# Side-chain edits at a nanobody interface with phosphatase YqaB

A lone tryptophan stands out in the site examined here on phosphatase YqaB from Sphingobacteriaceae. It lies on a strand leading into an acidic C-terminal tail, beside an N-terminal helix with both hydrophobic and charged side chains. The binder was a 113-residue nanobody, numbered sequentially along its chain. All structures and effects described here came from computation, and none was measured experimentally.

Target sequence: MSPESQRKFEVLNLLAESYDALLFDVDGTLADNMDAHKQAYKAAAEHYGVQLDVTIIDETAGWPTVAVAEEISKRYGVPFDYEEFSTLKSTIFRDEYVFKTKPVDYVVEHLKYQKGRKLIGAVSGGTRTTLSMTLSTIGVWDDLETLVCAGDTPEGKPSPQPFLLAASQLNIAPERCLVYEDGSPGVEGAKAAGMGWVRVDEL

Starting nanobody: DVQLVESGGGLVQPGGSLRLSCAASESIFKDKIMAWYRQGPGEQRELVAVITPQGIATYADSVKGRFTISRDNAKNMVYLLMSNLRPEDTAVYYCNRAGSEPWGQGTQVTVSS

Structure prediction before any mutation:
């Protein structure tokens, strides 16, 4: 790792000492793939005649893909089947981008260092199929003790529900969990769950 | 404009105490993890303590039980209370947003025998 990434890795390790469980967001946190997701959404939207301003993707970071599709339909006033949109976006992402995914080096190294020392889980708005491919590509799939995906709770981020489910599956009190995020909805969910949190993209 | 200003360093006898302060711009400070680093003579800059926006503090083993990091979110301030100081604590101390640019000028702490 670069000297800068090494410093970030050391900060993350020190922060984790106060916690028993570490809960990672995937896209933009473990995986350096947010631009790829934006391109997949843009291509899917073009199929329905929408020239998407991808800033909506930043605002909805961590939302389930179907929820993002609904928000796009509402903002642009273009009706379409949200599940069809979600399927198209996911197909484009899996076909064009997922196997090119690079890790965020200081976050993945932090996760691997903490494996066996802390309980490790992931909380994401992505589908299990897409996430399994992403996590396998960056080499962390086998390191996770739990994964909470789209549809595992009635409400996704910024609701605390997916975070509370992850903590329950690990049998750890929420206040003993540290959440790693790159987006505002995930931070809001972590706060509402009573958990610690860190914005890894702003280290 | 200066975005980070460390102060409160000085010369102190072993066993003494000092309180360091860091004034940061809102853009550096708000909702960010803040940290103290130190760099001794001929050494690399090392992480000493971190504090989350929620006020959760964690320390390097070399300073646990002797140093206390705190923050005042209303004033964009970070503090380091150093107690029971030792000669090996002699360094330039820097306040920083978790190892990111920019760095301040630092404040010198000298613990003389």
């Amino acid at each position: 790792m670069s000297p800068e990434s090494q410093r970030k890795f050391e900060v993350l390790n020190l922060l984790a000492e106060s916690y028993d469980a570490l809960l990672f967001d995937v896209d933009g946190t473990l995986a350096d793939n947010m631009d790829a997701h934006k391109q997949a959404y843009k291509a899917a939207a073009e199929h329905y005649g929408v020239q998407l301003d991808v800033t909506i993707i930043d605002e909805t970071a961590g939302w389930p893909t179907v929820a993002v599709a609904e928000e796009i339909s509402k903002r642009y006033g273009v009706p379409f089947d949200y599940e069809e949109f979600s399927t198209l976006k996911s197909t484009i992402f899996r076909d064009e981008y997922v196997f090119k995914t690079k890790p965020v080096d200081y976050v993945v190294e932090h996760l691997k260092y903490q494996k066996g020392r802390k309980l490790i889980g992931a909380v994401s708005g992505g589908t299990r199929t897409t996430l399994s491919m992403t996590l396998s590509t960056i080499g962390v799939w086998d390191d996770l003790e739990t994964l909470v995906c789209a549809g595992d709770t009635p409400e996704g981020k910024p609701s605390p529900q997916p975070f509370l489910l992850a903590a329950s599956q690990l049998n750890i009190a929420p206040e003993r969990c540290l959440v790693y995020e790159d987006g505002s909805p995930g931070v809001e969910g972590a706060k509402a769950a009573g958990m610690g949190w860190v914005r890894v993209d702003e280290l | 404009d200066v975005q980070l200003v460390e102060s409160g360093g000085g010369l102190v006898q072993p066993g003494g105490s000092l309180r360091l302060s860091c004034a940061a711009s809102e853009s550096i400070f708000k909702d960010k993890i803040m940290a103290w680093y130190r760099q001794g003579p001929g050494e690399q800059r090392e992480l000493v303590a971190v504090i989350t926006p929620q006020g959760i503090a964690t320390y390097a083993d070399s300073v646990k039980g002797r140093f206390t990091i705190s923050r005042d979110n209303a004033k964009n301030m970070v503090y380091l209370l150093m107690s029971n100081l030792r000669p090996e604590d002699t360094a330039v101390y820097y306040c920083n947003r978790a190892g990111s640019e920019p760095w301040g000028q630092g404040t010198q702490v000298t613990v003389s025998s």

Each variant was made from the best design so far and compared with it. Edited residues always belong to the nanobody.

## 1. Gly99→Trp

Gly99, in CDR3, hydrogen-bonded through its backbone to Arg7 of the target helix. Replacing it with tryptophan was predicted to weaken binding greatly, and the edit was dropped. No reliable binding arrangement emerged, perhaps because the indole ring could not fit where the loop approached the helix.

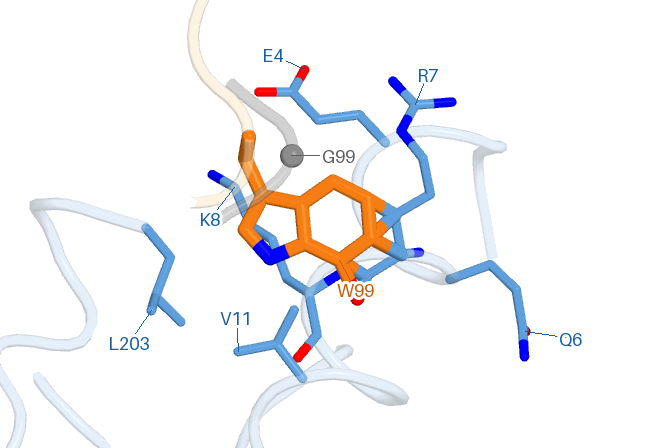
Gly99→Trp near target Arg7, Lys8 and Val11, with the old side chain gray, the new one orange and target residues blue. Throughout, dashed lines are the polar contacts of just the one model drawn; only those that persist from model to model count as bonds in the text.

## 2. Arg97→Lys

Arg97 of CDR3 hydrogen-bonded to the backbone of target Glu202. With lysine in its place, predicted affinity was essentially unchanged, and arginine was retained. Lysine only grazed Glu202, and the nanobody's Val50 lost contact with target Leu15, suggesting that the original hydrogen bond contributed little in this design.

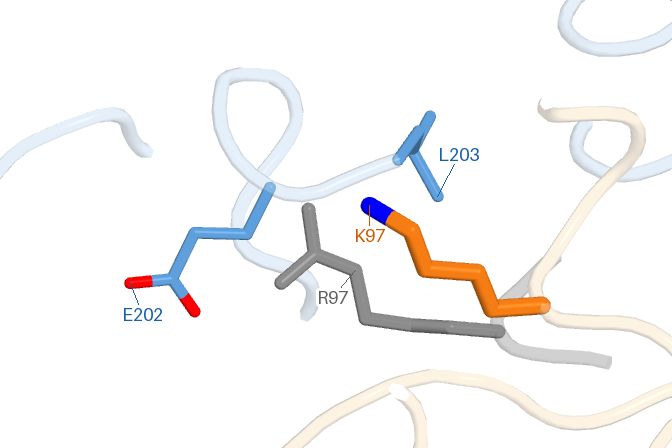
Arg97→Lys beside target Glu202 and Leu203.

## 3. Thr58→Trp and Gly99→Arg

Thr58, in CDR2, lay against target Leu14 and Glu17 and hydrogen-bonded to Ser18, while Gly99 bonded to Arg7. Changing both left the modelled interaction about as strong as before, and neither edit was kept.

The nanobody bound in a different orientation. Trp58 rested on target Arg7 and Val11 and hydrogen-bonded to Glu10, while Arg99 formed a salt bridge with Glu4 but lay near the positive Arg7 and Lys8. One set of contacts had apparently been exchanged for another of similar value.

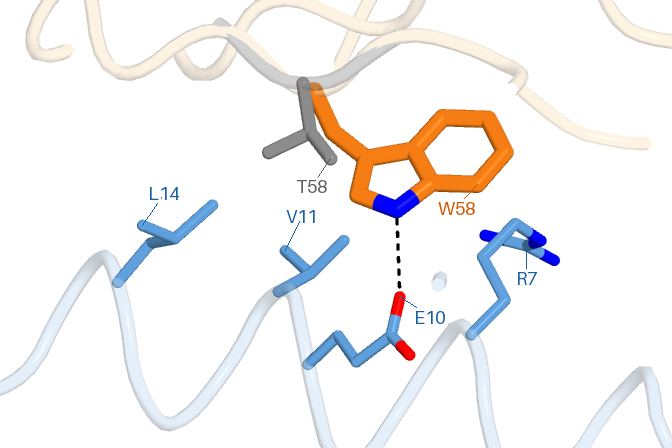
Thr58→Trp with target Arg7, Glu10, Val11 and Leu14, the earlier binder superimposed on the new pose.

## 4. Ala98→Tyr

Ala98 of CDR3 made only glancing contact with target Val11 and Leu203. Tyrosine here caused a large decrease in predicted affinity and was discarded. The complex could not be modelled with confidence, so the space beside alanine was probably too small for an aromatic ring.

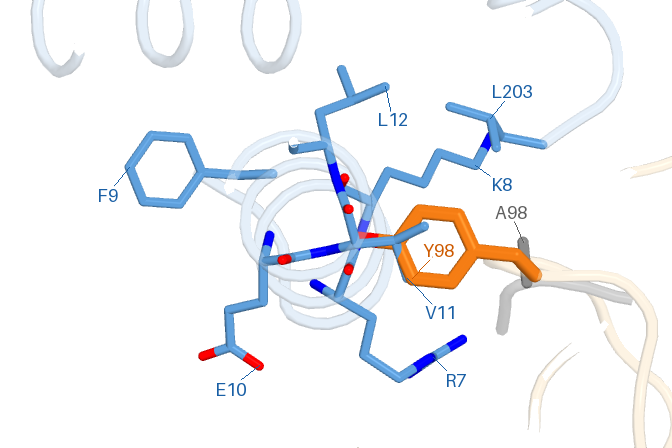
Ala98→Tyr near target Arg7, Val11 and Leu203, the variant superimposed on the earlier pose.

## 5. Ser100→Phe

Ser100, also in CDR3, hydrogen-bonded to the backbone of target Leu203. Phenylalanine was predicted to destabilize the complex severely, so serine stayed. The variant had no well-defined placement; the added bulk and the lost hydroxyl were both plausible causes.

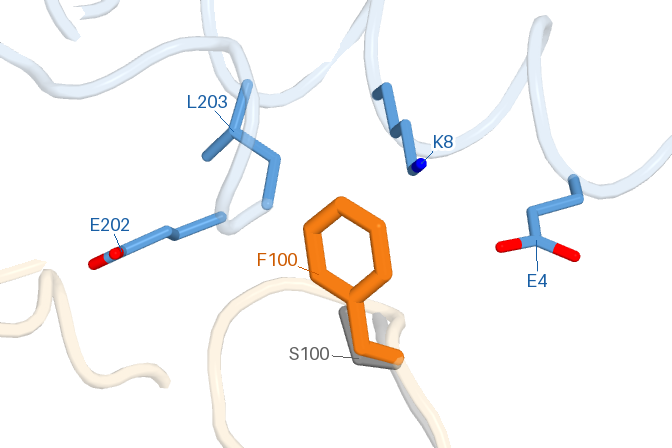
Ser100→Phe near target Glu4, Lys8 and Leu203, the variant superimposed on the earlier pose.

## 6. Gly99→Phe

This variant placed phenylalanine at Gly99, the backbone partner of target Arg7. The modelled interaction became much weaker, and the edit was rejected. As with tryptophan, no dependable pose was found, consistent with limited room in the original orientation.

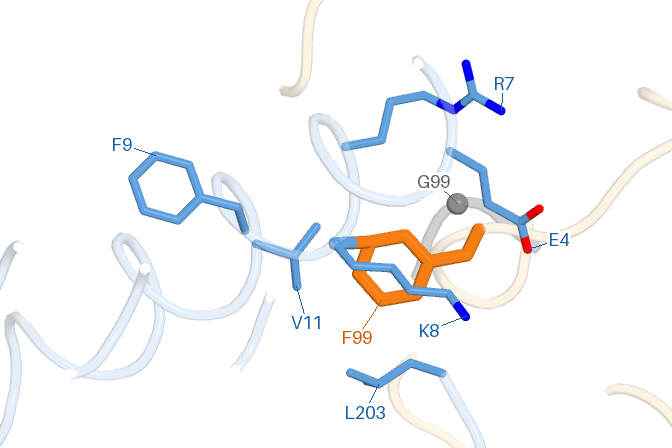
Gly99→Phe among target Glu4, Arg7, Lys8 and Val11.

## 7. Gly99→Glu

Glutamate at position 99 put a negative charge where glycine had bonded to target Arg7. Predicted affinity decreased sharply, and glycine remained. The binding arrangement was again uncertain despite the complementary charge, suggesting that glycine's small size or backbone flexibility mattered more.

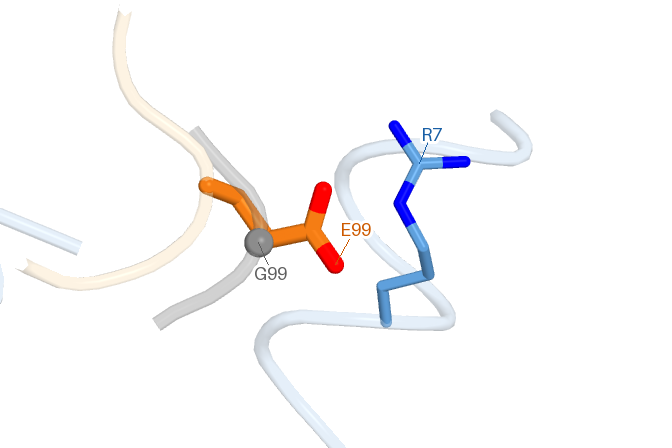
Gly99→Glu beside target Arg7.

## 8. Asp31→Gly and Pro53→Arg

Asp31 of CDR1 skimmed target Trp197, and Pro53 of CDR2 rested against the same residue. Together, the edits were predicted to strengthen binding greatly, and this variant became the best design so far.

Arg53 lay against target Glu202 and formed a salt bridge with it, whereas Gly31 only brushed that residue. The nanobody's Lys32 gained a hydrogen bond to the backbone of target Asp201, and its Ile33 now packed against Glu202 and bonded to it backbone to backbone. Removing a negative charge and adding a positive one plausibly suited the acidic tail, although the two contributions could not be separated.

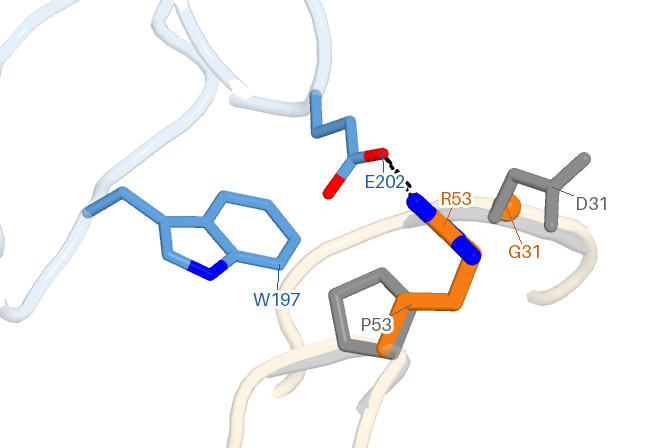
Pro53→Arg and Asp31→Gly with target Trp197 and Glu202, the earlier binder superimposed on the new pose.

## 9. Thr58→Lys

In the design carrying Gly31 and Arg53, Thr58 touched only target Leu14. Substituting lysine made the modelled interaction much stronger, and the edit was carried forward.

Lys58 lay across target Leu14 and Leu15 and hydrogen-bonded to Ser18. The nanobody's Gln54 gained a hydrogen bond to the backbone of target Trp197, while its Val50 lost contact with Val11. Lysine probably suited this spot because its long aliphatic stem could cover the leucines while its tip reached a polar partner.

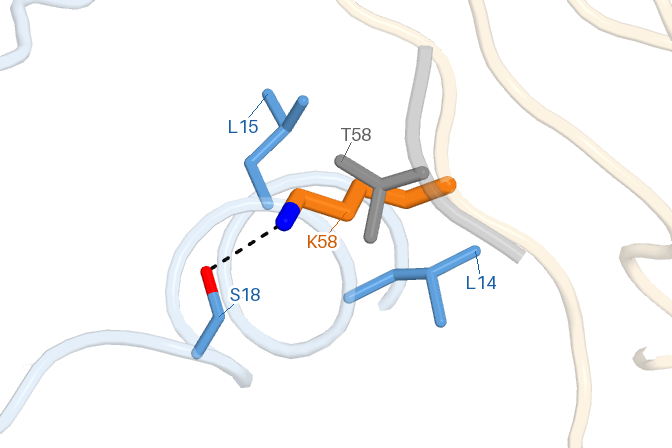
Thr58→Lys with target Leu14, Leu15 and Ser18.

## 10. Gly31→Asn and Gly99→Arg

Gly31 lay at the fringe of target Glu202, and Gly99 still bonded to Arg7. Replacing both was predicted to destabilize the complex greatly, and neither edit survived. No convincing pose was obtained. Arg99 had previously been tolerated only alongside Trp58 in another orientation, making it a suspect here, but Asn31 may also have contributed.

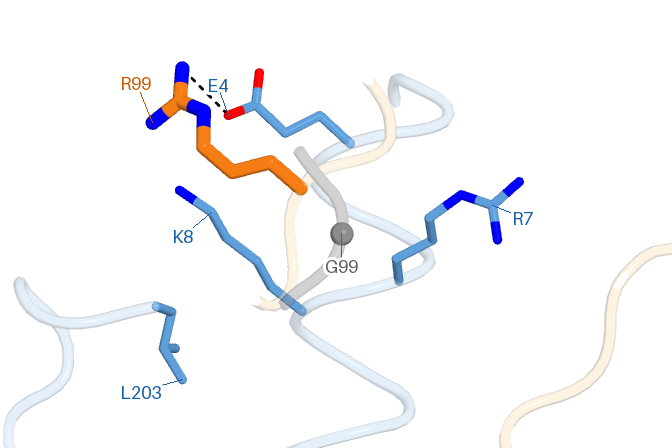
Gly99→Arg near target Glu4, Arg7, Lys8 and Leu203.

## 11. Gly31→Tyr and Tyr59→Trp

Both positions were peripheral: Gly31 grazed target Glu202, and Tyr59 of CDR2 grazed Leu14 and Glu17. With the two larger residues, predicted affinity decreased, and the pair was set aside.

Neither new ring made more than marginal contact. The nanobody's Lys32 lost its bond to target Asp201, although Lys58 gained one to the Glu17 backbone and Ser100 one to Glu4. These mixed changes did not clearly explain the decline.

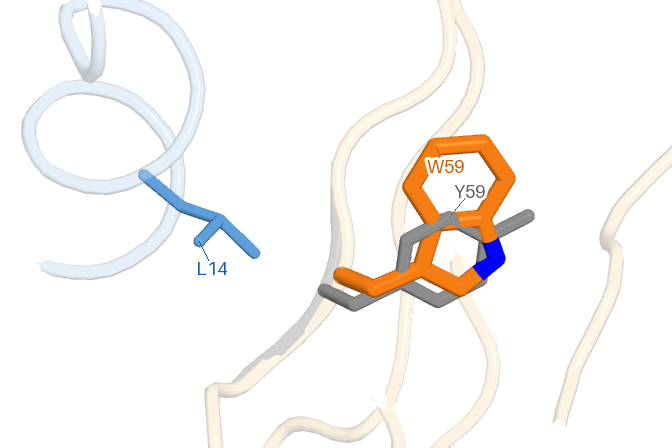
Tyr59→Trp beside target Leu14.

## 12. Ile33→Leu and Gly99→Ala

Ile33 of CDR1 packed against target Glu202 and Leu203 and shared a backbone hydrogen bond with Glu202; Gly99 bonded to Arg7. These chemically modest edits were predicted to weaken binding greatly and were not retained.

Leu33 instead contacted target Val11 and Leu15, and Ala99 touched Arg7 and Lys8, with both backbone bonds gone. The nanobody's Lys32 also lost its bond to Asp201, and Arg53 its packing against Glu202. A loosened hold on the tail was a likely cause, though it could not be assigned to either edit.

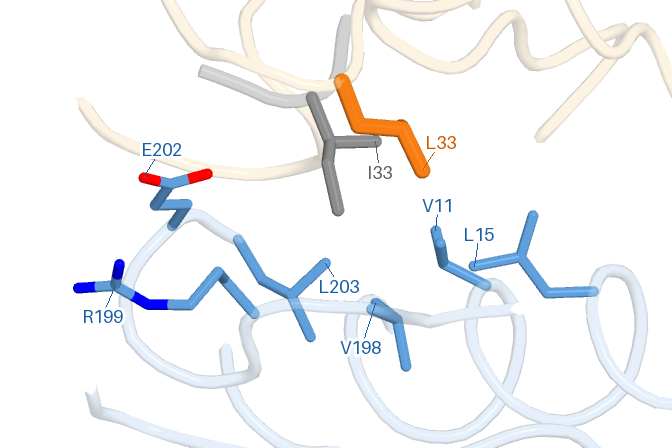
Ile33→Leu with target Val11, Leu15, Glu202 and Leu203.

## 13. Arg53→Pro and Lys58→Asn

Arg53 formed a salt bridge with target Glu202, while Lys58 covered Leu14 and Leu15 and bonded to Ser18. The modelled interaction got weaker when both were replaced, so arginine and lysine stayed.

Pro53 still touched Glu202 but could not pair with its charge. Asn58 hydrogen-bonded to Ser18 and the Leu14 backbone but no longer reached Leu15, and the nanobody's Gln54 switched its hydrogen bond from target Trp197 to Glu202. The new bonds apparently did not compensate for the lost salt bridge and hydrophobic contact.

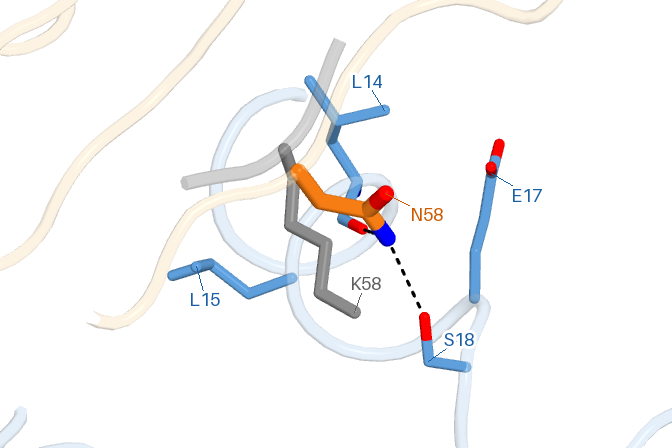
Lys58→Asn with target Leu14, Leu15, Glu17 and Ser18.

## 14. Val50→Ile and Glu101→Arg

Val50 of CDR2 sat against target Leu14 and Leu15, and Glu101 of CDR3 formed a salt bridge with Arg7. Predicted affinity decreased steeply with these edits, and both were abandoned. The variant could not be placed reliably. Repulsion between Arg101 and target Arg7 was plausible, as was crowding by isoleucine, but neither was tested alone.

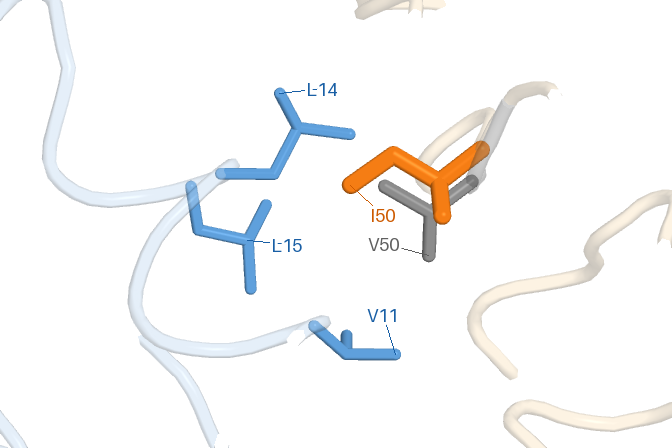
Val50→Ile against target Val11, Leu14 and Leu15.

## 15. Lys32→Tyr and Arg97→Val

Lys32 of CDR1 bonded to the backbone of target Asp201 and touched Glu202, while Arg97 now lay against Leu203 and bonded to its backbone. The double edit made the modelled interaction far weaker and was not adopted. No trustworthy pose remained, perhaps because two positive side chains facing the acidic tail had been removed at once.

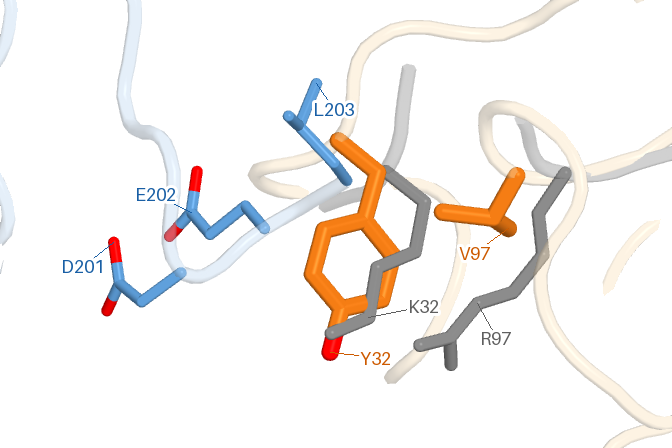
Lys32→Tyr and Arg97→Val near target Asp201, Glu202 and Leu203.

## 16. Lys32→Glu

This edit reversed the charge of Lys32, which contacted target Asp201 and Glu202. It was predicted to weaken binding, and lysine was kept.

Glu32 packed against target Val198, Arg199, Glu202 and Leu203 and formed a backbone hydrogen bond with Glu202, but brought its negative charge close to that residue. The nanobody's Ile33 lost Glu202 and instead touched Val11 and Leu15, while Arg53 lost its packing against Glu202. Repulsion and the rearranged contacts probably outweighed the broader packing.

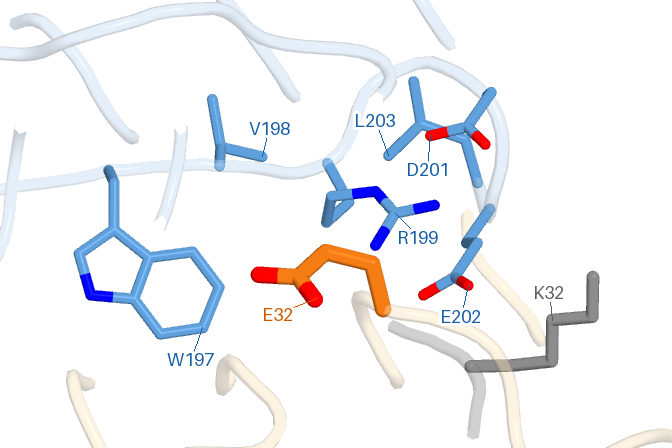
Lys32→Glu with target Val198, Arg199, Asp201, Glu202 and Leu203.

## The resulting design

Variant 9 was the best overall, combining Asp31→Gly, Pro53→Arg and Thr58→Lys. Its interface was modelled with confidence, and its predicted affinity was far higher than that of the starting nanobody.

Final nanobody: DVQLVESGGGLVQPGGSLRLSCAASESIFKGKIMAWYRQGPGEQRELVAVITRQGIAKYADSVKGRFTISRDNAKNMVYLLMSNLRPEDTAVYYCNRAGSEPWGQGTQVTVSS

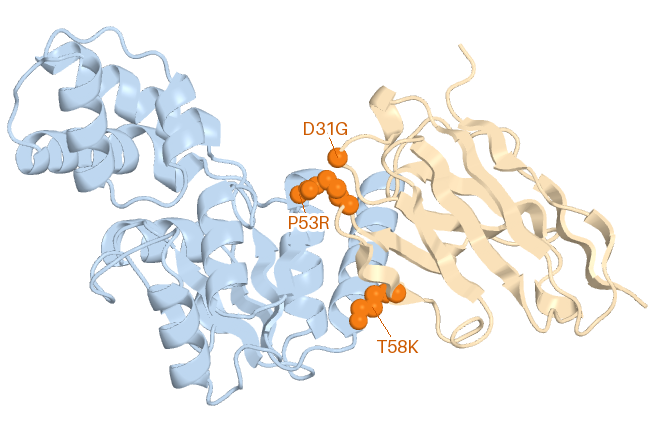
The final complex, with the target pale blue, the nanobody pale orange and side chains that differ from the start as orange spheres.

## What the predictions favored

At the target's acidic tail, the predictions favored positive side chains on the binder: Lys32, Arg53 and Arg97, with Ile33 packing alongside and pairing with the Glu202 backbone. Gly31 accompanied this arrangement, and Gln54 contacted target Trp197.

Along the target helix, the favored design covered Val11, Leu14 and Leu15 with the aliphatic Val50 and framework Leu47. Position 58 was best served by lysine, long enough to span the leucines and bond to Ser18. Salt bridges flanked this patch, from the binder's Glu101 to target Arg7 and from its Lys64 to Glu17.

In CDR3, the predictions favored the small residues Ala98, Gly99 and Ser100. They argued against aromatic rings at these positions, acidic side chains at 32 or 99 and, less certainly, a positive charge at 101 facing target Arg7.